# Shaping a nanobody against a Rap1a immunity protein domain

The starting design was a 117-residue nanobody, set against a largely helical surface of a Rap1a immunity protein domain-containing protein from Hyphomicrobiales. All structures and effects we will look at came from computation, not experiment.

The target sequence: MTRARKLKISSILAGSLVFAIDSTAFADQQFDADKVMKEMDEVQRYTYLAGVIEGLAVARYMKDGKQSAGMNCIYDWFYDDKSTVDTIYAAFRKYGTYPPGSVVDVLAKQKCGE

The starting nanobody: QVQLQESGGGLVEAGGSLRLSCLGSGLASIFHQVGWFRQAPGKEREFVASIYLSSGIPNYADSVKGRFTISRDNAKNTVYLQMSSLKPEDTAVYYCAGKRPLKDTVWGQGTQVTVSS

Co-folded model of the target and the binder:
């Protein structure tokens, strides 16, 4: 531990449980699927998902040598299937510690192949 | 109330060219995808071309690949269909269609394209 961390240790050792919990909470700010479900409202979540989907769809198009079928499947899955958003939310709750983009990628591949 | 308005249809000789336009107030902010469909007398409406408005990536029916080009100008809220090497089989009413999330497709009124031999 550095000398700066040694000075912070003194606040933990002398500190109340509330202060130590607050410091731990700040250190626990990793962005994951659980944060999407707990800290975003419905509009924010949908907008976030749309951004992920736009990226995945274009990436699939480029990977497929600029063939549209896989890209079209991903767009149709997200924008035209009423069940998709709820399927993604259920997966975010089940795999809450995973990066949300990775969870969406897996679901898109399950629907639209690789 | 979102409305799409086609223009640019007309009579043209085989081998000729036409450019169709599809204009809608707020088109680029409302729709994620815009396309063209056509319907000849006594036939079902068929897909011609579409474009994703964010990426600009197009799709084409096999029957028009290499002859038709779809493009968009998001600042003008307009989608274009450049039709070249026209054939009598391309004669139809051409409809613009806009897709938005989880809502019914919005259709324009149609514009007649007639290709004479």
């Amino acid at each position: 531990m550095t000398r700066a961390r040694k000075l912070k240790i003194s606040s933990i050792l002398a500190g109340s449980l509330v202060f130590a919990i607050d410091s731990t909470a700040f250190a626990d700010q990793q962005f994951d699927a659980d944060k999407v479900m707990k800290e975003m409202d419905e509009v924010q979540r949908y907008t976030y998902l749309a951004g992920v989907i736009e990226g995945l769809a274009v990436a699939r198009y480029m990977k497929d040598g600029k063939q549209s079928a896989g890209m079209n499947c991903i767009y149709d899955w997200f924008y035209d299937d009423k069940s998709t958003v709820d399927t993604i939310y259920a997966a975010f709750r089940k795999y809450g510690t995973y990066p949300p983009g990775s969870v969406v990628d897996v679901l898109a591949k399950q629907k639209c192949g690789e | 109330q979102v409305q799409l308005q086609e223009s640019g249809g007309g009579l043209v000789e085989a081998g000729g060219s036409l450019r169709l336009s599809c204009l809608g107030s707020g088109l680029a902010s409302i729709f994620h995808q815009v396309g063209w469909f056509r319907q000849a007398p006594g036939k079902e409406r068929e897909f011609v071309a579409s474009i994703y408005l964010s990426s600009g990536i197009p799709n084409y029916a096999d029957s028009v690949k290499g002859r038709f080009t779809i493009s968009r100008d998001n600042a003008k809220n307009t989608v274009y269909l450049q039709m070249s090497s026209l054939k009598p089989e391309d004669t139809a009413v051409y409809y613009c269609a806009g897709k938005r999330p989880l809502k019914d497709t919005v259709w324009g009124q149609g514009t007649q394209v007639t290709v004479s031999s």

Numbering runs sequentially along each chain, without an antibody scheme. From the binder's CDR1, His32 rested on target Tyr79. In CDR2, Tyr52 lay against target Met71 and Tyr75 and hydrogen-bonded to Asn72, Ile57 met target Tyr61 and Met71, and Asn59 hydrogen-bonded to target Ser68 and Asn72.

In CDR3, Lys99 formed a salt bridge with target Asp80, and Pro101 leaned on Tyr79. Binder Leu102 touched target Asp80 and Lys82 and shared a backbone-to-backbone hydrogen bond with Tyr79.

Each round mutated the best design so far, which we will call the parent.

## Leu102Lys

Applied to the starting design, Leu102Lys was predicted to disfavor binding. This CDR3 position lost its backbone bond to target Tyr79 and its contacts with Asp80 and Lys82, and the lysine met target Tyr46 instead, as did binder Pro101. Nearby aspartates might have seemed inviting for a positive charge, but no new salt bridge formed. We kept leucine.

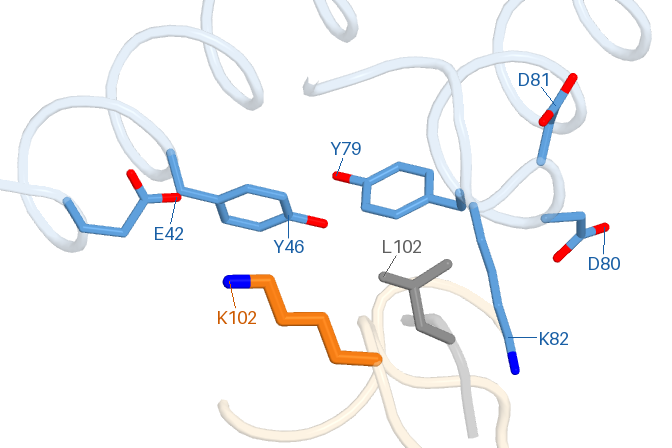
Leu102Lys near target Tyr46, Tyr79, Asp80 and Lys82, with the old side chain gray, the new one orange and target residues blue. The close-ups each come from a single predicted structure, whose polar contacts are dashed; the text counts only contacts that most of the models share.

## His32Tyr

The modeled complex suggested that His32Tyr greatly tightened binding. Like histidine, the tyrosine rested on target Tyr79, and its larger ring may have suited that aromatic neighbor better. Binder Ile57 also gained target Val58 and Leu102 gained Asp81, while the Lys99 salt bridge to Asp80 disappeared. This variant became the parent.

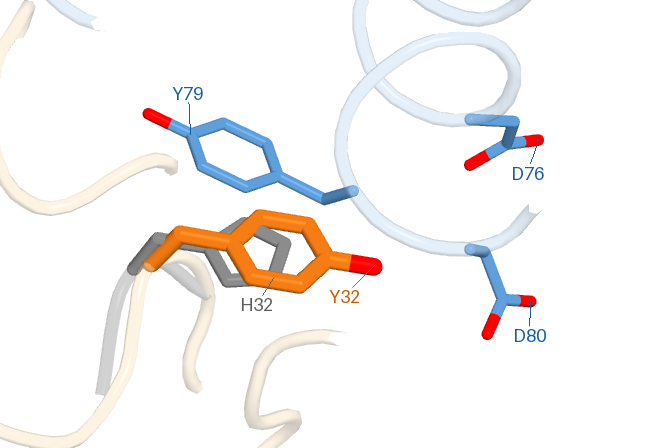
His32Tyr beside target Asp76, Tyr79 and Asp80.

## Tyr52Glu

Introduced into CDR2, Tyr52Glu gave a severely compromised predicted affinity. No reliable pose emerged, so we can only reason from what was removed: a ring covering target Met71 and Tyr75, and a hydrogen bond to Asn72. A carboxylate was probably a poor substitute on that largely nonpolar patch. Tyrosine stayed.

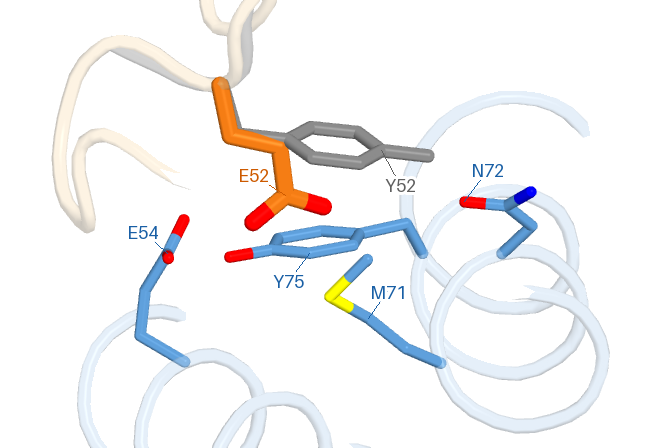
Tyr52Glu laid onto the parent's pose, with target Glu54, Met71, Asn72 and Tyr75.

## Tyr32Arg

The Tyr32Arg variant was predicted to bind far less strongly than the parent. Arginine still lay against target Tyr79, and binder Leu102 lost Asp81. Elsewhere, the Lys99 salt bridge returned, and binder Ser54 and Asn59 gained hydrogen bonds to target Glu54 and Asn72. Those polar gains apparently could not replace ring-to-ring contact, and the mutation was dropped.

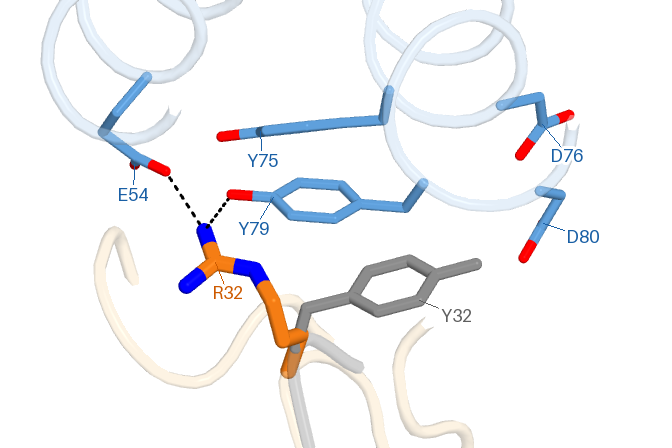
Tyr32Arg among target Glu54, Tyr75, Asp76, Tyr79 and Asp80.

## Ser54Asn

Predicted affinity after Ser54Asn stood about level with the parent's. In CDR2, serine had only grazed target Glu54, and asparagine did the same. Exchanging one polar side chain for another added no contact, and the parent stayed.

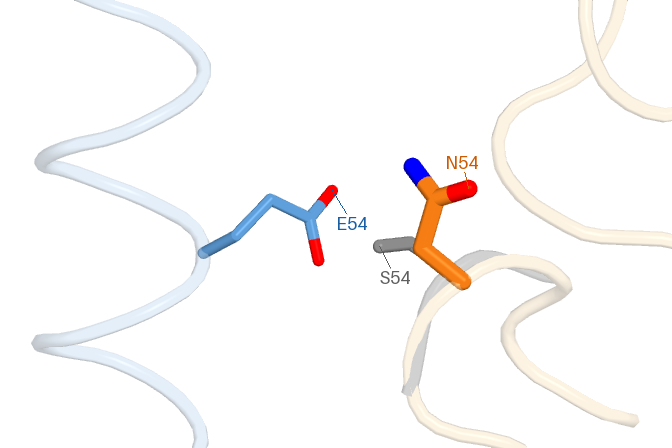
Ser54Asn next to target Glu54.

## Ser54Val

At the same position, Ser54Val was computed to favor binding. Valine settled against target Glu54, where serine and asparagine had merely brushed it. Glutamate has nonpolar carbons beneath its charged tip, and a branched hydrophobic neighbor may have made use of them. Val54 joined Tyr32 in the parent.

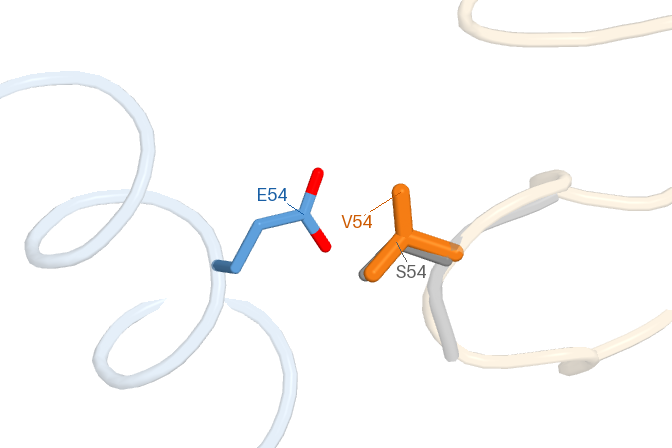
Ser54Val next to target Glu54.

## Tyr52Asn

The model suggested that Tyr52Asn greatly loosened binding, and it yielded no trustworthy placement. Asparagine can make hydrogen bonds, but it presumably lacked the reach and surface to span target Met71, Asn72 and Tyr75 as tyrosine had. We retained the parent.

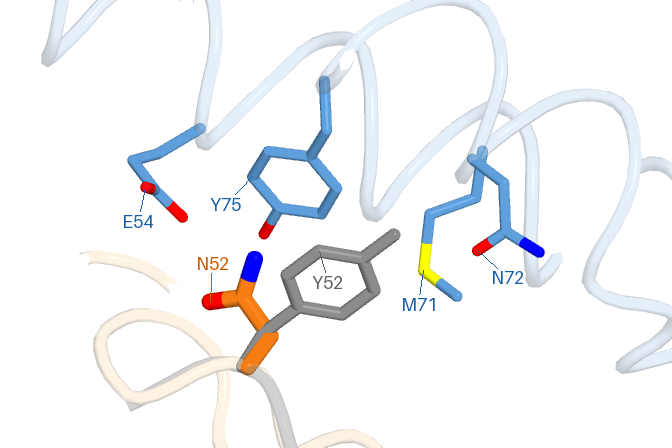
Tyr52Asn superimposed on the parent's pose, with target Glu54, Met71, Asn72 and Tyr75.

## Leu102Glu

With Leu102Glu in CDR3, predicted affinity was compromised. Glutamate preserved the backbone bond to target Tyr79 and the contact with Lys82, but lost Asp80 and Asp81, perhaps through repulsion between like charges. Binder Tyr32 gained a hydrogen bond to Asp80 and Lys99 a salt bridge, without making up the difference. Leucine remained.

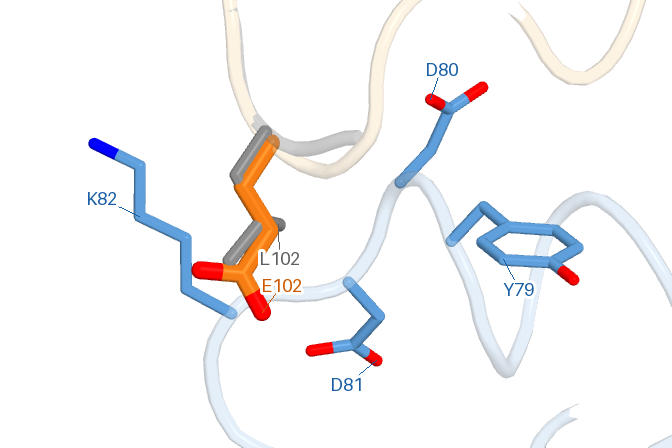
Leu102Glu with target Tyr79, Asp80, Asp81 and Lys82.

## Ser55Val

The Ser55Val variant was expected to bind less strongly. In the parent, this CDR2 serine hydrogen-bonded to target Tyr75. Valine gave that up for contact with target Val58, and although binder Tyr32 gained Tyr75, Val54 lost its hold on Glu54. The same substitution had helped one position earlier, but here the hydroxyl seemed to have a job. Serine stayed.

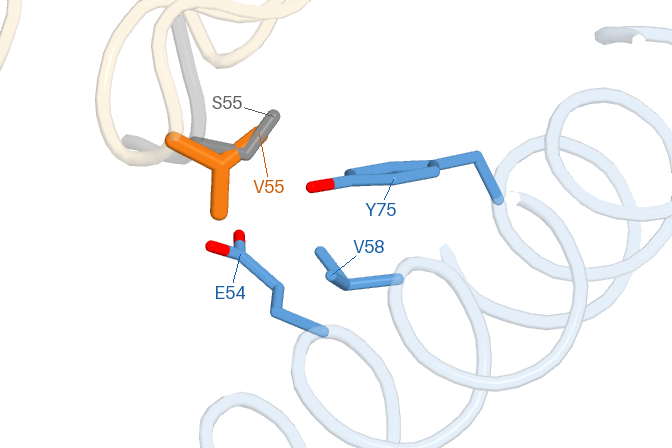
Ser55Val among target Glu54, Val58 and Tyr75.

## Leu102Phe

Computed affinity after Leu102Phe fell far below the parent's. Phenylalanine kept the backbone bond and lay against target Tyr46, Tyr79 and Lys82, but left Asp80 and Asp81. Over in CDR2, binder Ile57 lost target Val58. The bulky ring may have nudged the whole nanobody, though these contacts do not fully explain so large a drop. We kept leucine.

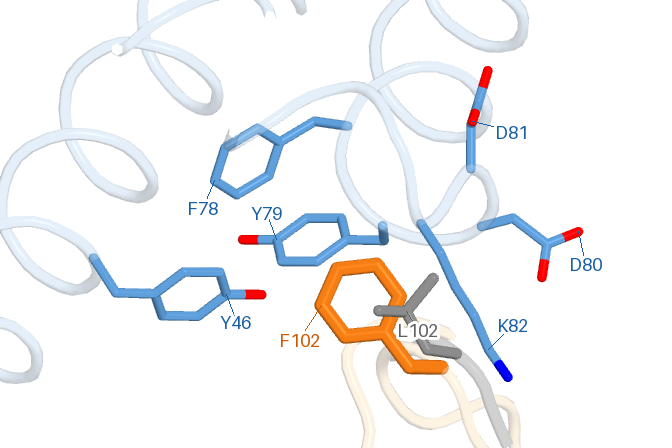
Leu102Phe with target Tyr46, Phe78, Tyr79, Asp80, Asp81 and Lys82.

## Tyr32Arg with Val54 present

Applied to the parent that now carried Val54, Tyr32Arg was predicted to strongly disfavor binding. This time arginine formed salt bridges with target Asp76 and Asp80 while still touching Tyr79, and binder Lys99 also paired with Asp80. Charged groups pay to shed water, which may explain why attractive-looking pairs did not compensate for the ring. Tyrosine remained.

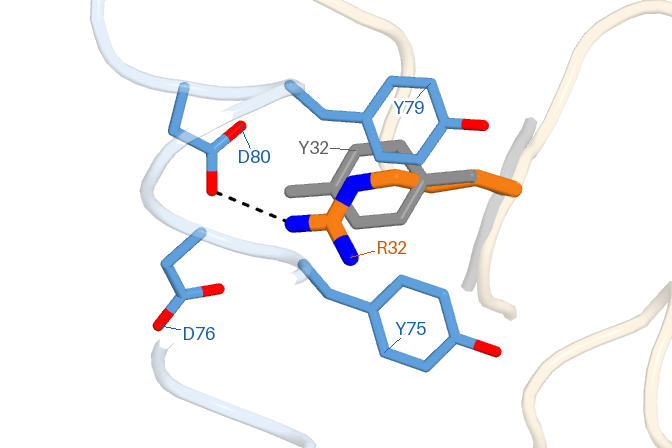
Tyr32Arg beside target Tyr75, Asp76, Tyr79 and Asp80.

## Tyr52Leu

Modeling suggested that Tyr52Leu loosened binding drastically. The complex could not be placed with confidence. Leucine offered neither a flat ring for target Met71 and Tyr75 nor a polar group for Asn72, so hydrophobicity alone was apparently insufficient. The parent was unchanged.

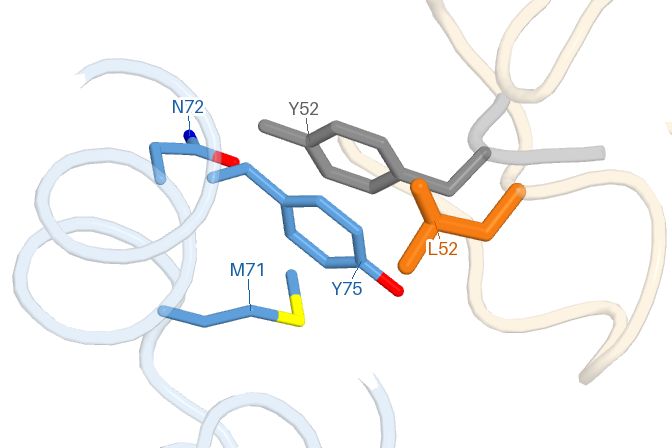
Tyr52Leu overlaid on the parent's pose, with target Met71, Asn72 and Tyr75.

## Tyr52Arg

Introducing Tyr52Arg left predicted affinity badly compromised. Again there was no dependable pose to inspect. Arginine had length and hydrogen-bond donors, but a flexible, charged chain probably could not reproduce tyrosine's fit over target Met71 and Tyr75. It was discarded.

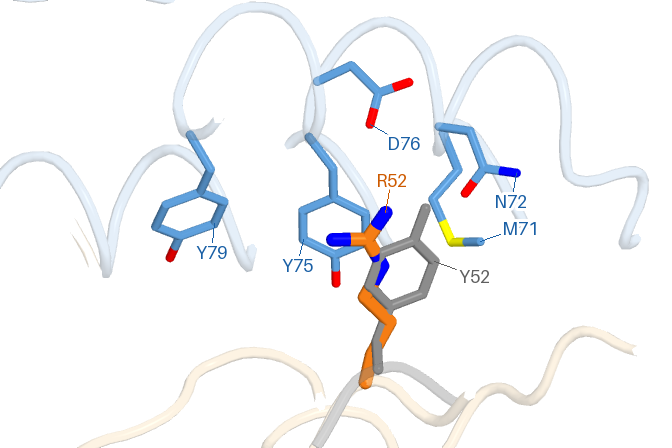
Tyr52Arg placed on the parent's pose, with target Met71, Asn72, Tyr75, Asp76 and Tyr79.

## Tyr52Val

The Tyr52Val variant was predicted to bind less strongly than the parent. Valine maintained contact with target Met71 and Tyr75 but lost the hydrogen bond to Asn72. Binder Gln33 bonded to Asn72 instead, while Tyr32 gained contact with Tyr75 and a hydrogen bond to Asp76. Those neighbors may have softened the loss, though why valine fared better than leucine was unclear. We kept tyrosine.

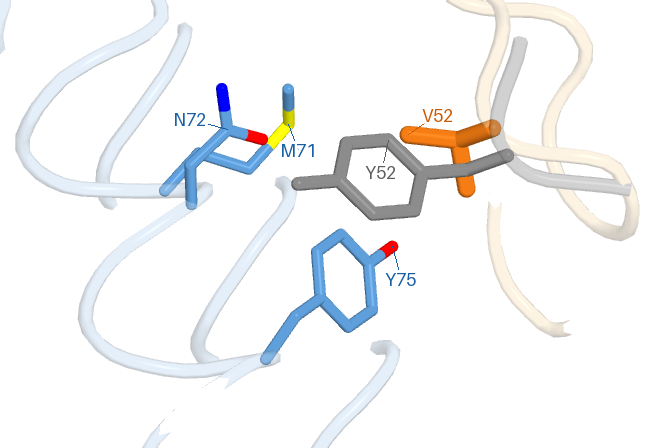
Tyr52Val against target Met71, Asn72 and Tyr75.

## Ile57Leu

Predicted affinity after Ile57Leu stood above the parent's. Both isomers touched target Val58, Tyr61 and Met71 from CDR2, and with leucine, binder Asn59 regained its hydrogen bond to target Asn72. Moving the branch point farther from the backbone may have eased the fit into this hydrophobic patch. Leu57 was carried forward.

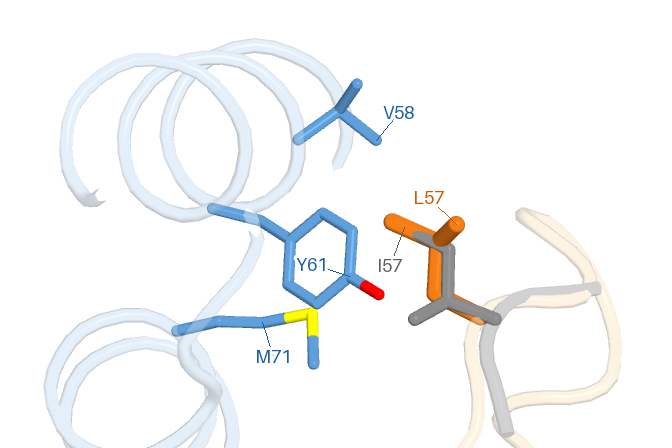
Ile57Leu against target Val58, Tyr61 and Met71.

## Tyr32Gln

Applied to the new parent, Tyr32Gln was computed to disfavor binding heavily. No convincing pose was found. Glutamine removed the ring that had rested on target Tyr79, and the result was consistent with an aromatic preference there. Tyrosine stayed.

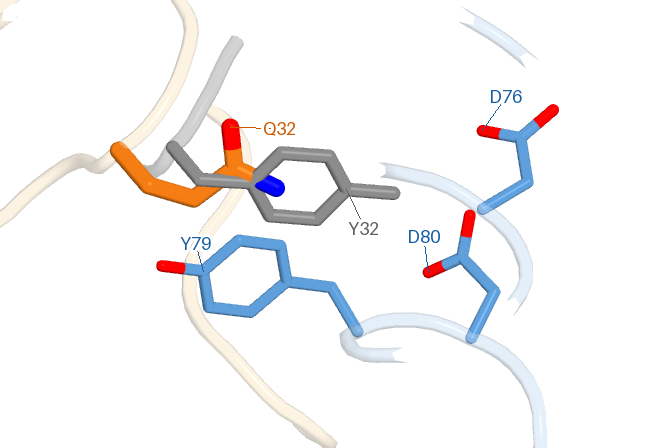
Tyr32Gln near target Asp76, Tyr79 and Asp80.

## The design and its target

The best design overall carried His32Tyr, Ser54Val and Ile57Leu. It was predicted to bind far better than the start, through a confidently modeled interface.

Its sequence: QVQLQESGGGLVEAGGSLRLSCLGSGLASIFYQVGWFRQAPGKEREFVASIYLVSGLPNYADSVKGRFTISRDNAKNTVYLQMSSLKPEDTAVYYCAGKRPLKDTVWGQGTQVTVSS

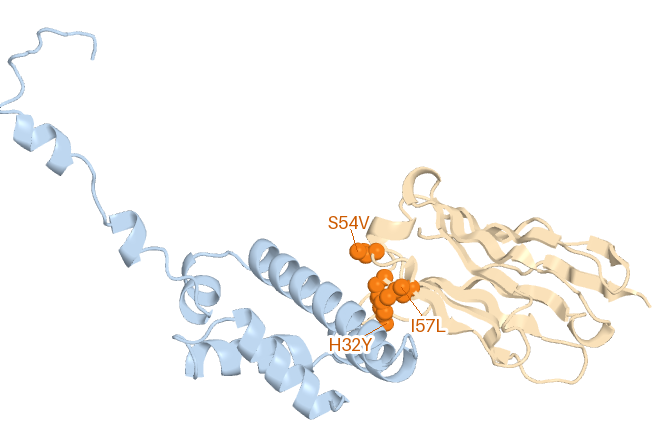
The whole final complex, with the target pale blue, the binder pale orange and the side chains that differ from the start as orange spheres.

So what did this target want? The predictions favored two binder tyrosines: Tyr32 against target Tyr79, and Tyr52 across Met71 and Tyr75 with a hydrogen bond to Asn72. They favored modest hydrophobic side chains at binder positions 54, against Glu54, and 57, against Val58, Tyr61 and Met71. At 102 they preferred leucine, lying along target Asp80 to Lys82 with its backbone bonded to Tyr79.

Binder Ser55 was best left with its hydroxyl for Tyr75. Asn59, bonded to Ser68 and Asn72, and Pro101, on Tyr79, completed the interface but were never varied.

The predictions argued against replacing either tyrosine, putting a charge or a bulky ring at 102, or trading a good fit for salt bridges to the target's aspartates.